# Mutating a minibinder against a DUF4145 domain

The starting design was an 83-residue helical minibinder set against a DUF4145 domain-containing protein from Micromonosporaceae. All structures were predicted, and every verdict on binding was computed from them, not measured.

Target sequence: MEWDSLDEARTEVAASQSAELDKPKIDRGFDDLLPLTESHPTAAVMLAAQRVEAALAKALKANDIAPLRFAFVDMIRAAGRHGLIDNPTERVLHNLRVLRNEVAHSHEAELAGVTPARATDYVATAASMVDVLTSLAVRPTLPFPRQDAVDTEKGADSTN

Starting binder: DELREGFREELDQYIGMFLEGMADELKRMPPEAAEALVVKLAAQVAESMIAVVDSPEEREELRRAFEESLDDLRRRVARVLRQ

Modelled complex:
Amino acid sequence: MEWDSLDEARTEVAASQSAELDKPKIDRGFDDLLPLTESHPTAAVMLAAQRVEAALAKALKANDIAPLRFAFVDMIRAAGRHGLIDNPTERVLHNLRVLRNEVAHSHEAELAGVTPARATDYVATAASMVDVLTSLAVRPTLPFPRQDAVDTEKGADSTN
Amino acid sequence: DELREGFREELDQYIGMFLEGMADELKRMPPEAAEALVVKLAAQVAESMIAVVDSPEEREELRRAFEESLDDLRRRVARVLRQ
């Protein structure tokens, strides 16, 4: 299930050296979405995803990374290719994207499996991603190896 | 141009996803609140896209493109609310 894939990706990020993601830093901008997870879980997911997109766009701009197109998937790929985020973080962002798409295409939240508990987990995961991405926008850095230099980076990337 | 076309295409896809996924919730709101929510979301998405554009002239062009799309956006919301 796609919701189980999100949980697995969060665990991998927490186990990685991306220490900011394993700390519960409450982004107060998400306090308004938590009540929505009970009453309008689809809306909570859609709005949380938008905030992740916005934070990602700001991080890309602050690091002079121009994605090929405006889509969320293109922004995630650009961030990974240029070393802004590591593979576990990229996987979390892709899982958030895929779940948002499934929620958006369902005419009922029940069919997409959007329960209040799952929407709450989505919002919490989104808040963690926004916190990390906001830090990268405020203090620009490329902390991870670039993935587009494959012939000269054998082995080194596999140890990270 | 290709930048303006790409911007409109992506914004339209995002708004379509939101309207499709949120139709039942939007219908349960007062019509004015539903319109305001969708317009606010569209503006936030547009600004996220514009933020990744390097040229100040191109950013302003895209802002104008978004402003020009508002009447069509409001008609799309009204259409969803009638269904």

The binder's first helix ran from target F70, past Q50 and E53, to A104, H105 and H40. Its second helix lay against target L47, A54 and A57, and several binder side chains gathered around F70. Each design below mutated the baseline, the best binder so far.

## 1. E10F and R28L

Binder E10 rested against target F70 and A71, while R28 grazed target H40. Under E10F and R28L, predicted affinity moved downward. Neither new side chain found a steady partner, and the binder shifted, drawing its L3 and F7 off target F70. The added hydrophobic surface apparently went unused, though neither mutation could be blamed alone.

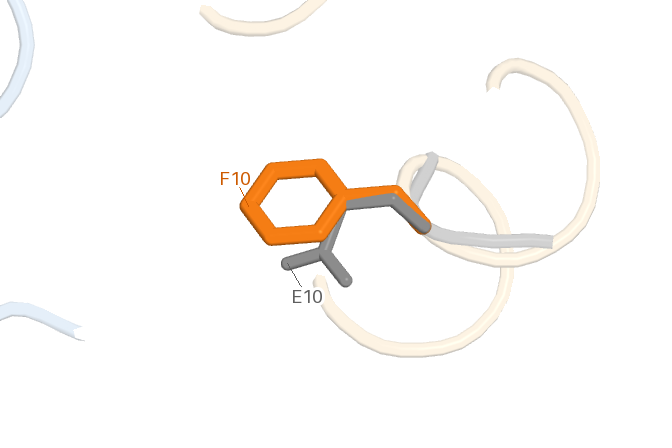
E10F, with the old binder overlaid on the new pose and no target residue near enough to draw; close-ups show old side chains gray, new ones orange and target residues blue. The close-ups each come from a single predicted structure, whose polar contacts are dashed; the discussion ignores those that don't recur across predictions.

## 2. V53Q

Binder V53, in a loop, leaned on target F70. The V53Q variant was predicted to bind about as well as the baseline, which stayed. Glutamine only brushed target K61. The binder moved, giving up contacts with F70 while its E25 gained hydrogen bonds to target T42, perhaps an even trade.

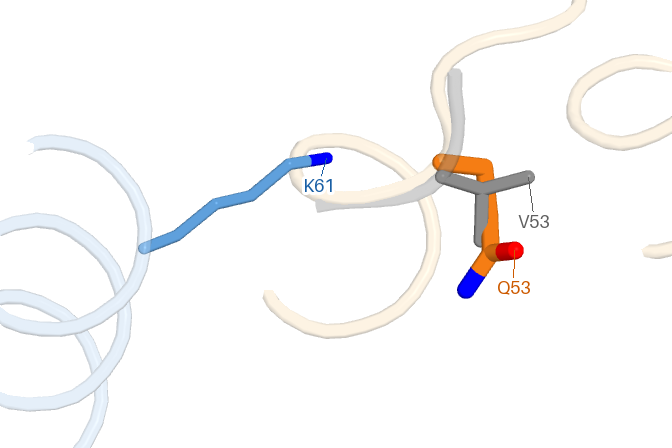
V53Q near target K61, with the old binder overlaid on the new pose.

## 3. Y14G and A51N

Binder Y14 lay against target Q50 and E53, and A51 lightly touched target K61. Together, Y14G and A51N were predicted to reduce affinity sharply. The binder could not be placed reliably on the target. Replacing a large ring with helix-weakening glycine was a plausible cause, but A51N may have contributed.

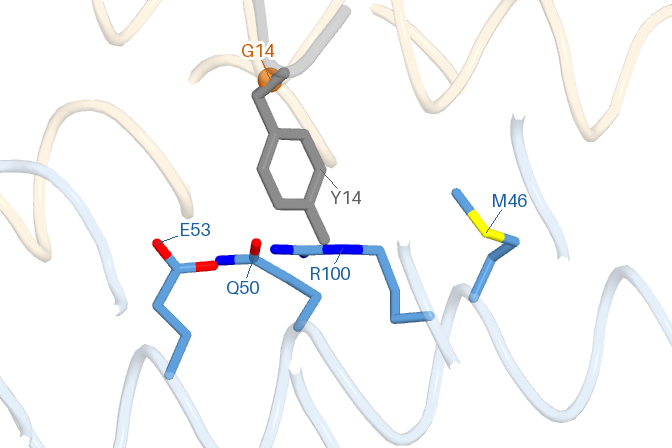
Y14G with target M46, Q50, E53 and R100.

## 4. M17L and M49A

Binder M17 contacted target R100 and A104, and M49 contacted target F70. With M17L and M49A, the modelled complex was about as stable as before, and the pair was not kept. Leucine, similarly hydrophobic, preserved methionine's contacts and added target M46, while alanine had no steady partner. The binder again slid away from F70 and bonded to target T42.

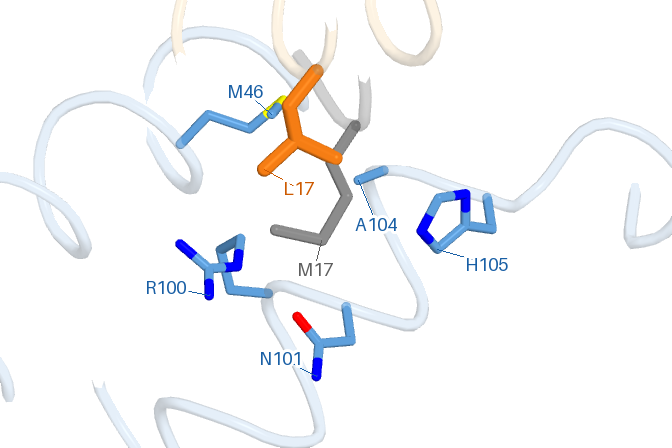
M17L with target M46, R100, N101, A104 and H105.

## 5. A51V

Binder A51 made only glancing contact with target K61. Under A51V, predicted affinity rose, and this design became the baseline. Valine settled against target A57 and K61, its extra methyl groups probably filling space that alanine had left open.

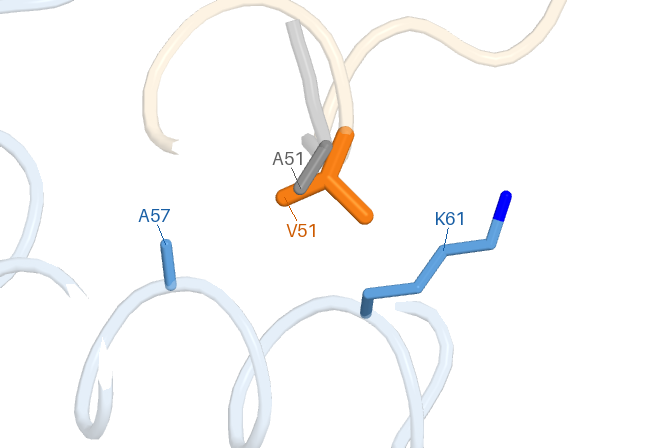
A51V with target A57 and K61.

## 6. Y14P

In the new baseline, binder Y14 rested on target E53. The Y14P variant was expected to bind far less avidly and was discarded. Proline made no lasting target contact, and binder V51 lost target K61. Proline lacks both tyrosine's reach and the backbone NH that a helix needs, so it probably harmed the interface and the helix together.

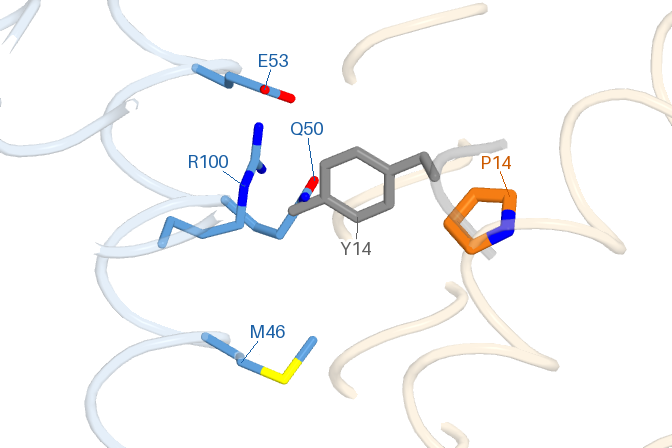
Y14P with target M46, Q50, E53 and R100.

## 7. E10Y

Binder E10 still sat against target F70 and A71. E10Y was predicted to enhance affinity and joined the baseline. Tyrosine lay against target Q50 and E53 and hydrogen-bonded to both. The binder repositioned: its L3, F7 and M49 left target F70, its Y14 bonded to target R100, and its M22 reached target T42 and M46. A ring with a polar tip seemed well suited to this polar patch.

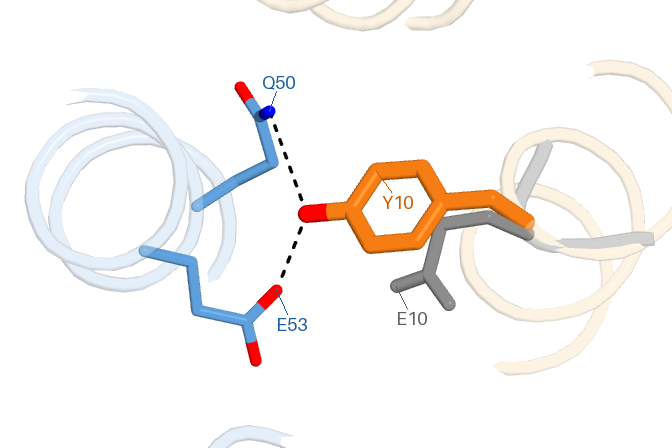
E10Y with target Q50 and E53, the old binder overlaid on the new pose.

## 8. E25K

Binder E25 nestled against target H40 and hydrogen-bonded to it. With E25K, the complex was predicted to be much less stable, so glutamate stayed. Lysine merely skimmed target H40 and T42, and binder L37 also lost H40. Lysine reverses the charge and cannot accept a hydrogen bond as a carboxylate does, which likely loosened this end of the interface.

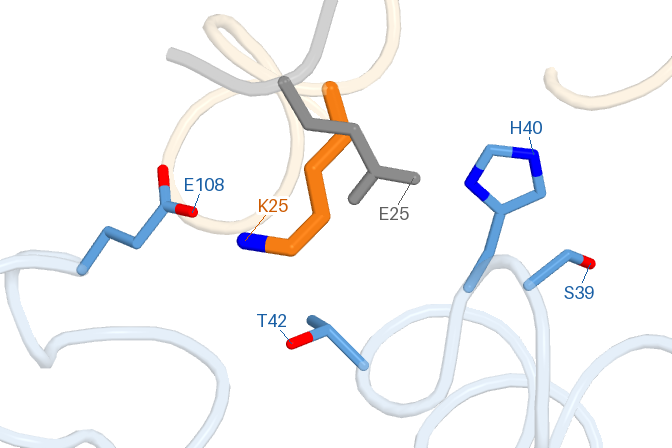
E25K with target S39, H40, T42 and E108.

## 9. V45I

Binder V45, on the second helix, touched target Q50. Under V45I, computed affinity fell steeply, and valine was retained. Isoleucine still touched Q50, so its own contacts did not explain the drop. Binder Y10, however, lost Q50 and met target F70, hinting that one extra carbon crowded a tight fit.

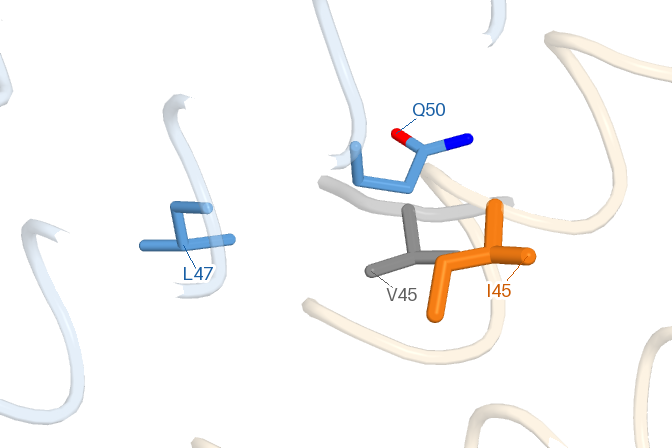
V45I with target L47 and Q50.

## 10. Y10F

Binder Y10 lay against target Q50 and E53, hydrogen-bonding to each. The Y10F variant was predicted to bind far less avidly than the baseline and was dropped. Phenylalanine lost both partners and only grazed target N160, while binder E20 let go of target H105. Since only a hydroxyl had been removed, its hydrogen bonds probably held the ring in place. Phenylalanine had also lacked a steady partner in design 1.

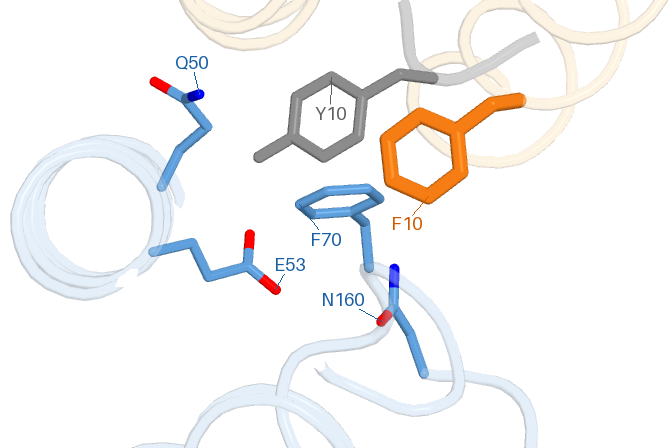
Y10F with target Q50, E53, F70 and N160.

## 11. S48G and V51A

Binder S48 hydrogen-bonded to target Q50, and V51 now only brushed target K58. S48G with V51A was predicted to enhance affinity, and both were carried forward, restoring the original A51. Glycine lightly touched target Q50 and A54, and alanine stayed near K58. Binder Y14 gained target M46 as binder M22 lost it. Smaller residues may have eased the fit, but the contacts offered no clear explanation, and neither mutation was tested alone.

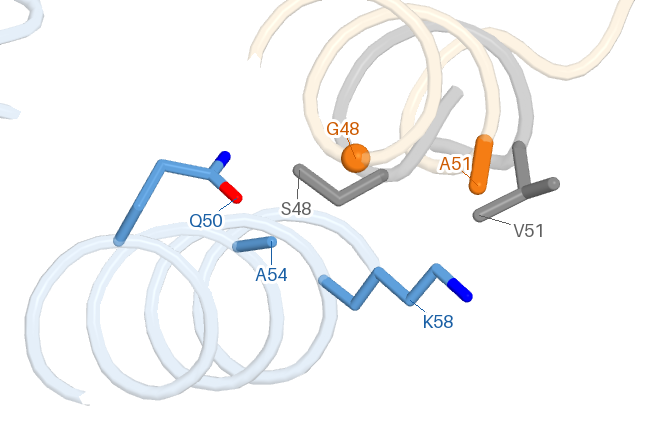
S48G and V51A with target Q50, A54 and K58.

## 12. P30D and G48S

Binder P30, in a loop, had no regular target partner, and G48 sat lightly against target Q50 and A54. With P30D and G48S, the modelled complex was about as stable as before, so the baseline stood. Aspartate found no partner either, while serine recovered its hydrogen bond to Q50. This cautioned against crediting glycine alone for the previous gain.

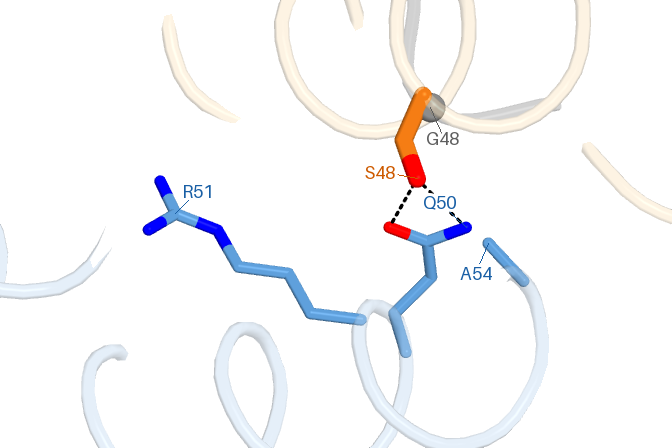
G48S with target Q50, R51 and A54.

## 13. M22L

Binder M22 rested on target T42 and A43. Under M22L, predicted affinity hardly moved, and methionine remained. Leucine covered the same residues, suggesting that either medium-sized hydrophobic side chain suited this spot.

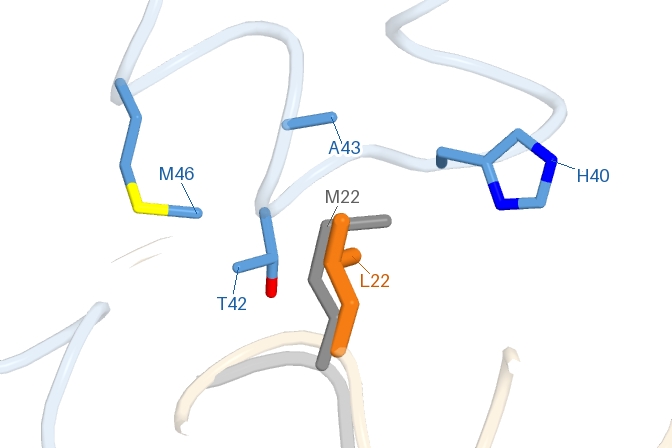
M22L with target H40, T42, A43 and M46.

## 14. Y14S and V52M

Binder Y14 contacted target M46, Q50 and E53, hydrogen-bonding to E53, R100 and the Q50 backbone. Binder V52 touched target A54 and K58, and its backbone bonded to target K61. The Y14S and V52M variant was expected to bind far less avidly and was set aside. Serine made no steady contact, methionine lay against target A57, K61 and F70, and binder Y10 lost its seat on Q50 and E53. Serine's hydroxyl probably could not reach tyrosine's partners, although V52M may have shared responsibility.

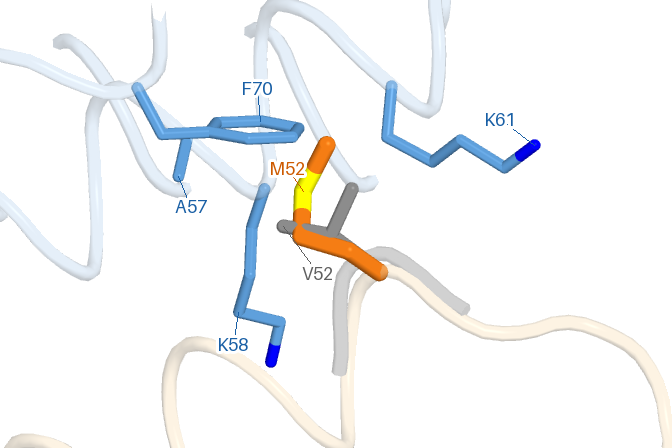
V52M with target A57, K58, K61 and F70, the old binder overlaid on the new pose.

## 15. D24E

Binder D24 just reached target H107 and E108. D24E was predicted to preserve affinity and was not adopted. The backbone at this position now hydrogen-bonded to that of H107, but the longer side chain lay against the like-charged E108. Repulsion may have cancelled the benefit.

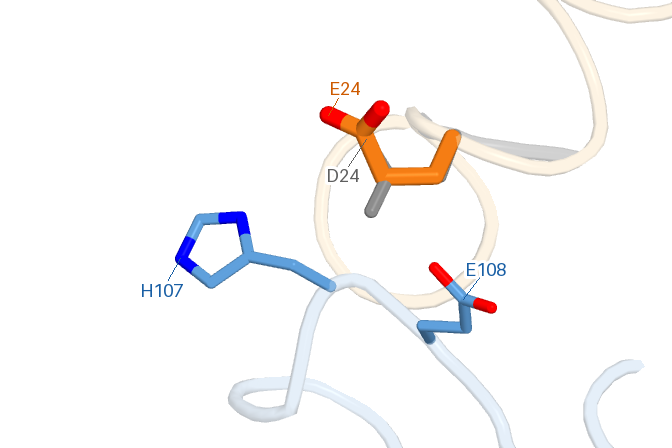
D24E with target H107 and E108.

## What the predictions favored

The best binder was design 11, which differed from the start by E10Y and S48G. Its modelled interface was confident, and it was predicted to bind far better than the starting design.

Final binder: DELREGFREYLDQYIGMFLEGMADELKRMPPEAAEALVVKLAAQVAEGMIAVVDSPEEREELRRAFEESLDDLRRRVARVLRQ

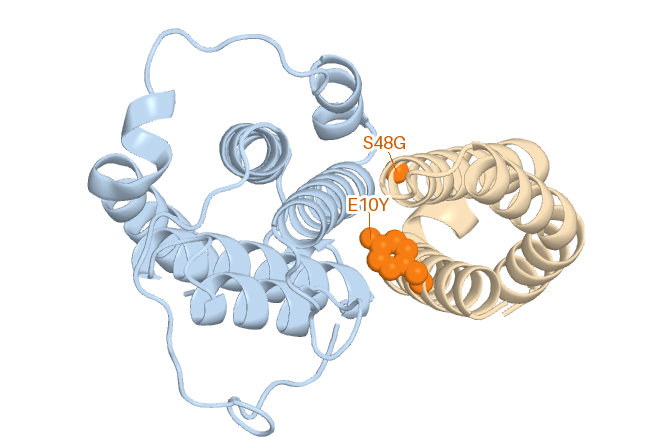
The final complex, with the target pale blue, the binder pale orange and side chains that differ from the start as orange spheres.

The predictions favored tyrosines at binder positions 10 and 14, with rings against target Q50 and E53 and hydroxyls available for hydrogen bonds. They also favored a hydrogen-bond acceptor, E25, facing target H40. Between these anchors, hydrophobic binder residues 17, 18, 22 and 41 covered the patch around target A43, M46 and L47, with leucine tolerated at 22 and, alongside M49A, at 17. Binder E20 and G21 bonded to target H105 and A104, and binder D54 formed a salt bridge with target K61.

On the second helix, the predictions favored valine at 45 and glycine or serine at 48, while the preferred size at 51 seemed to depend on the pose and its neighbors. Contact with target F70 appeared dispensable. The changes to avoid were removing the hydroxyl at 10, putting lysine at 25, enlarging 45 to isoleucine and giving up the tyrosine at 14, as every design lacking it was predicted to bind far worse.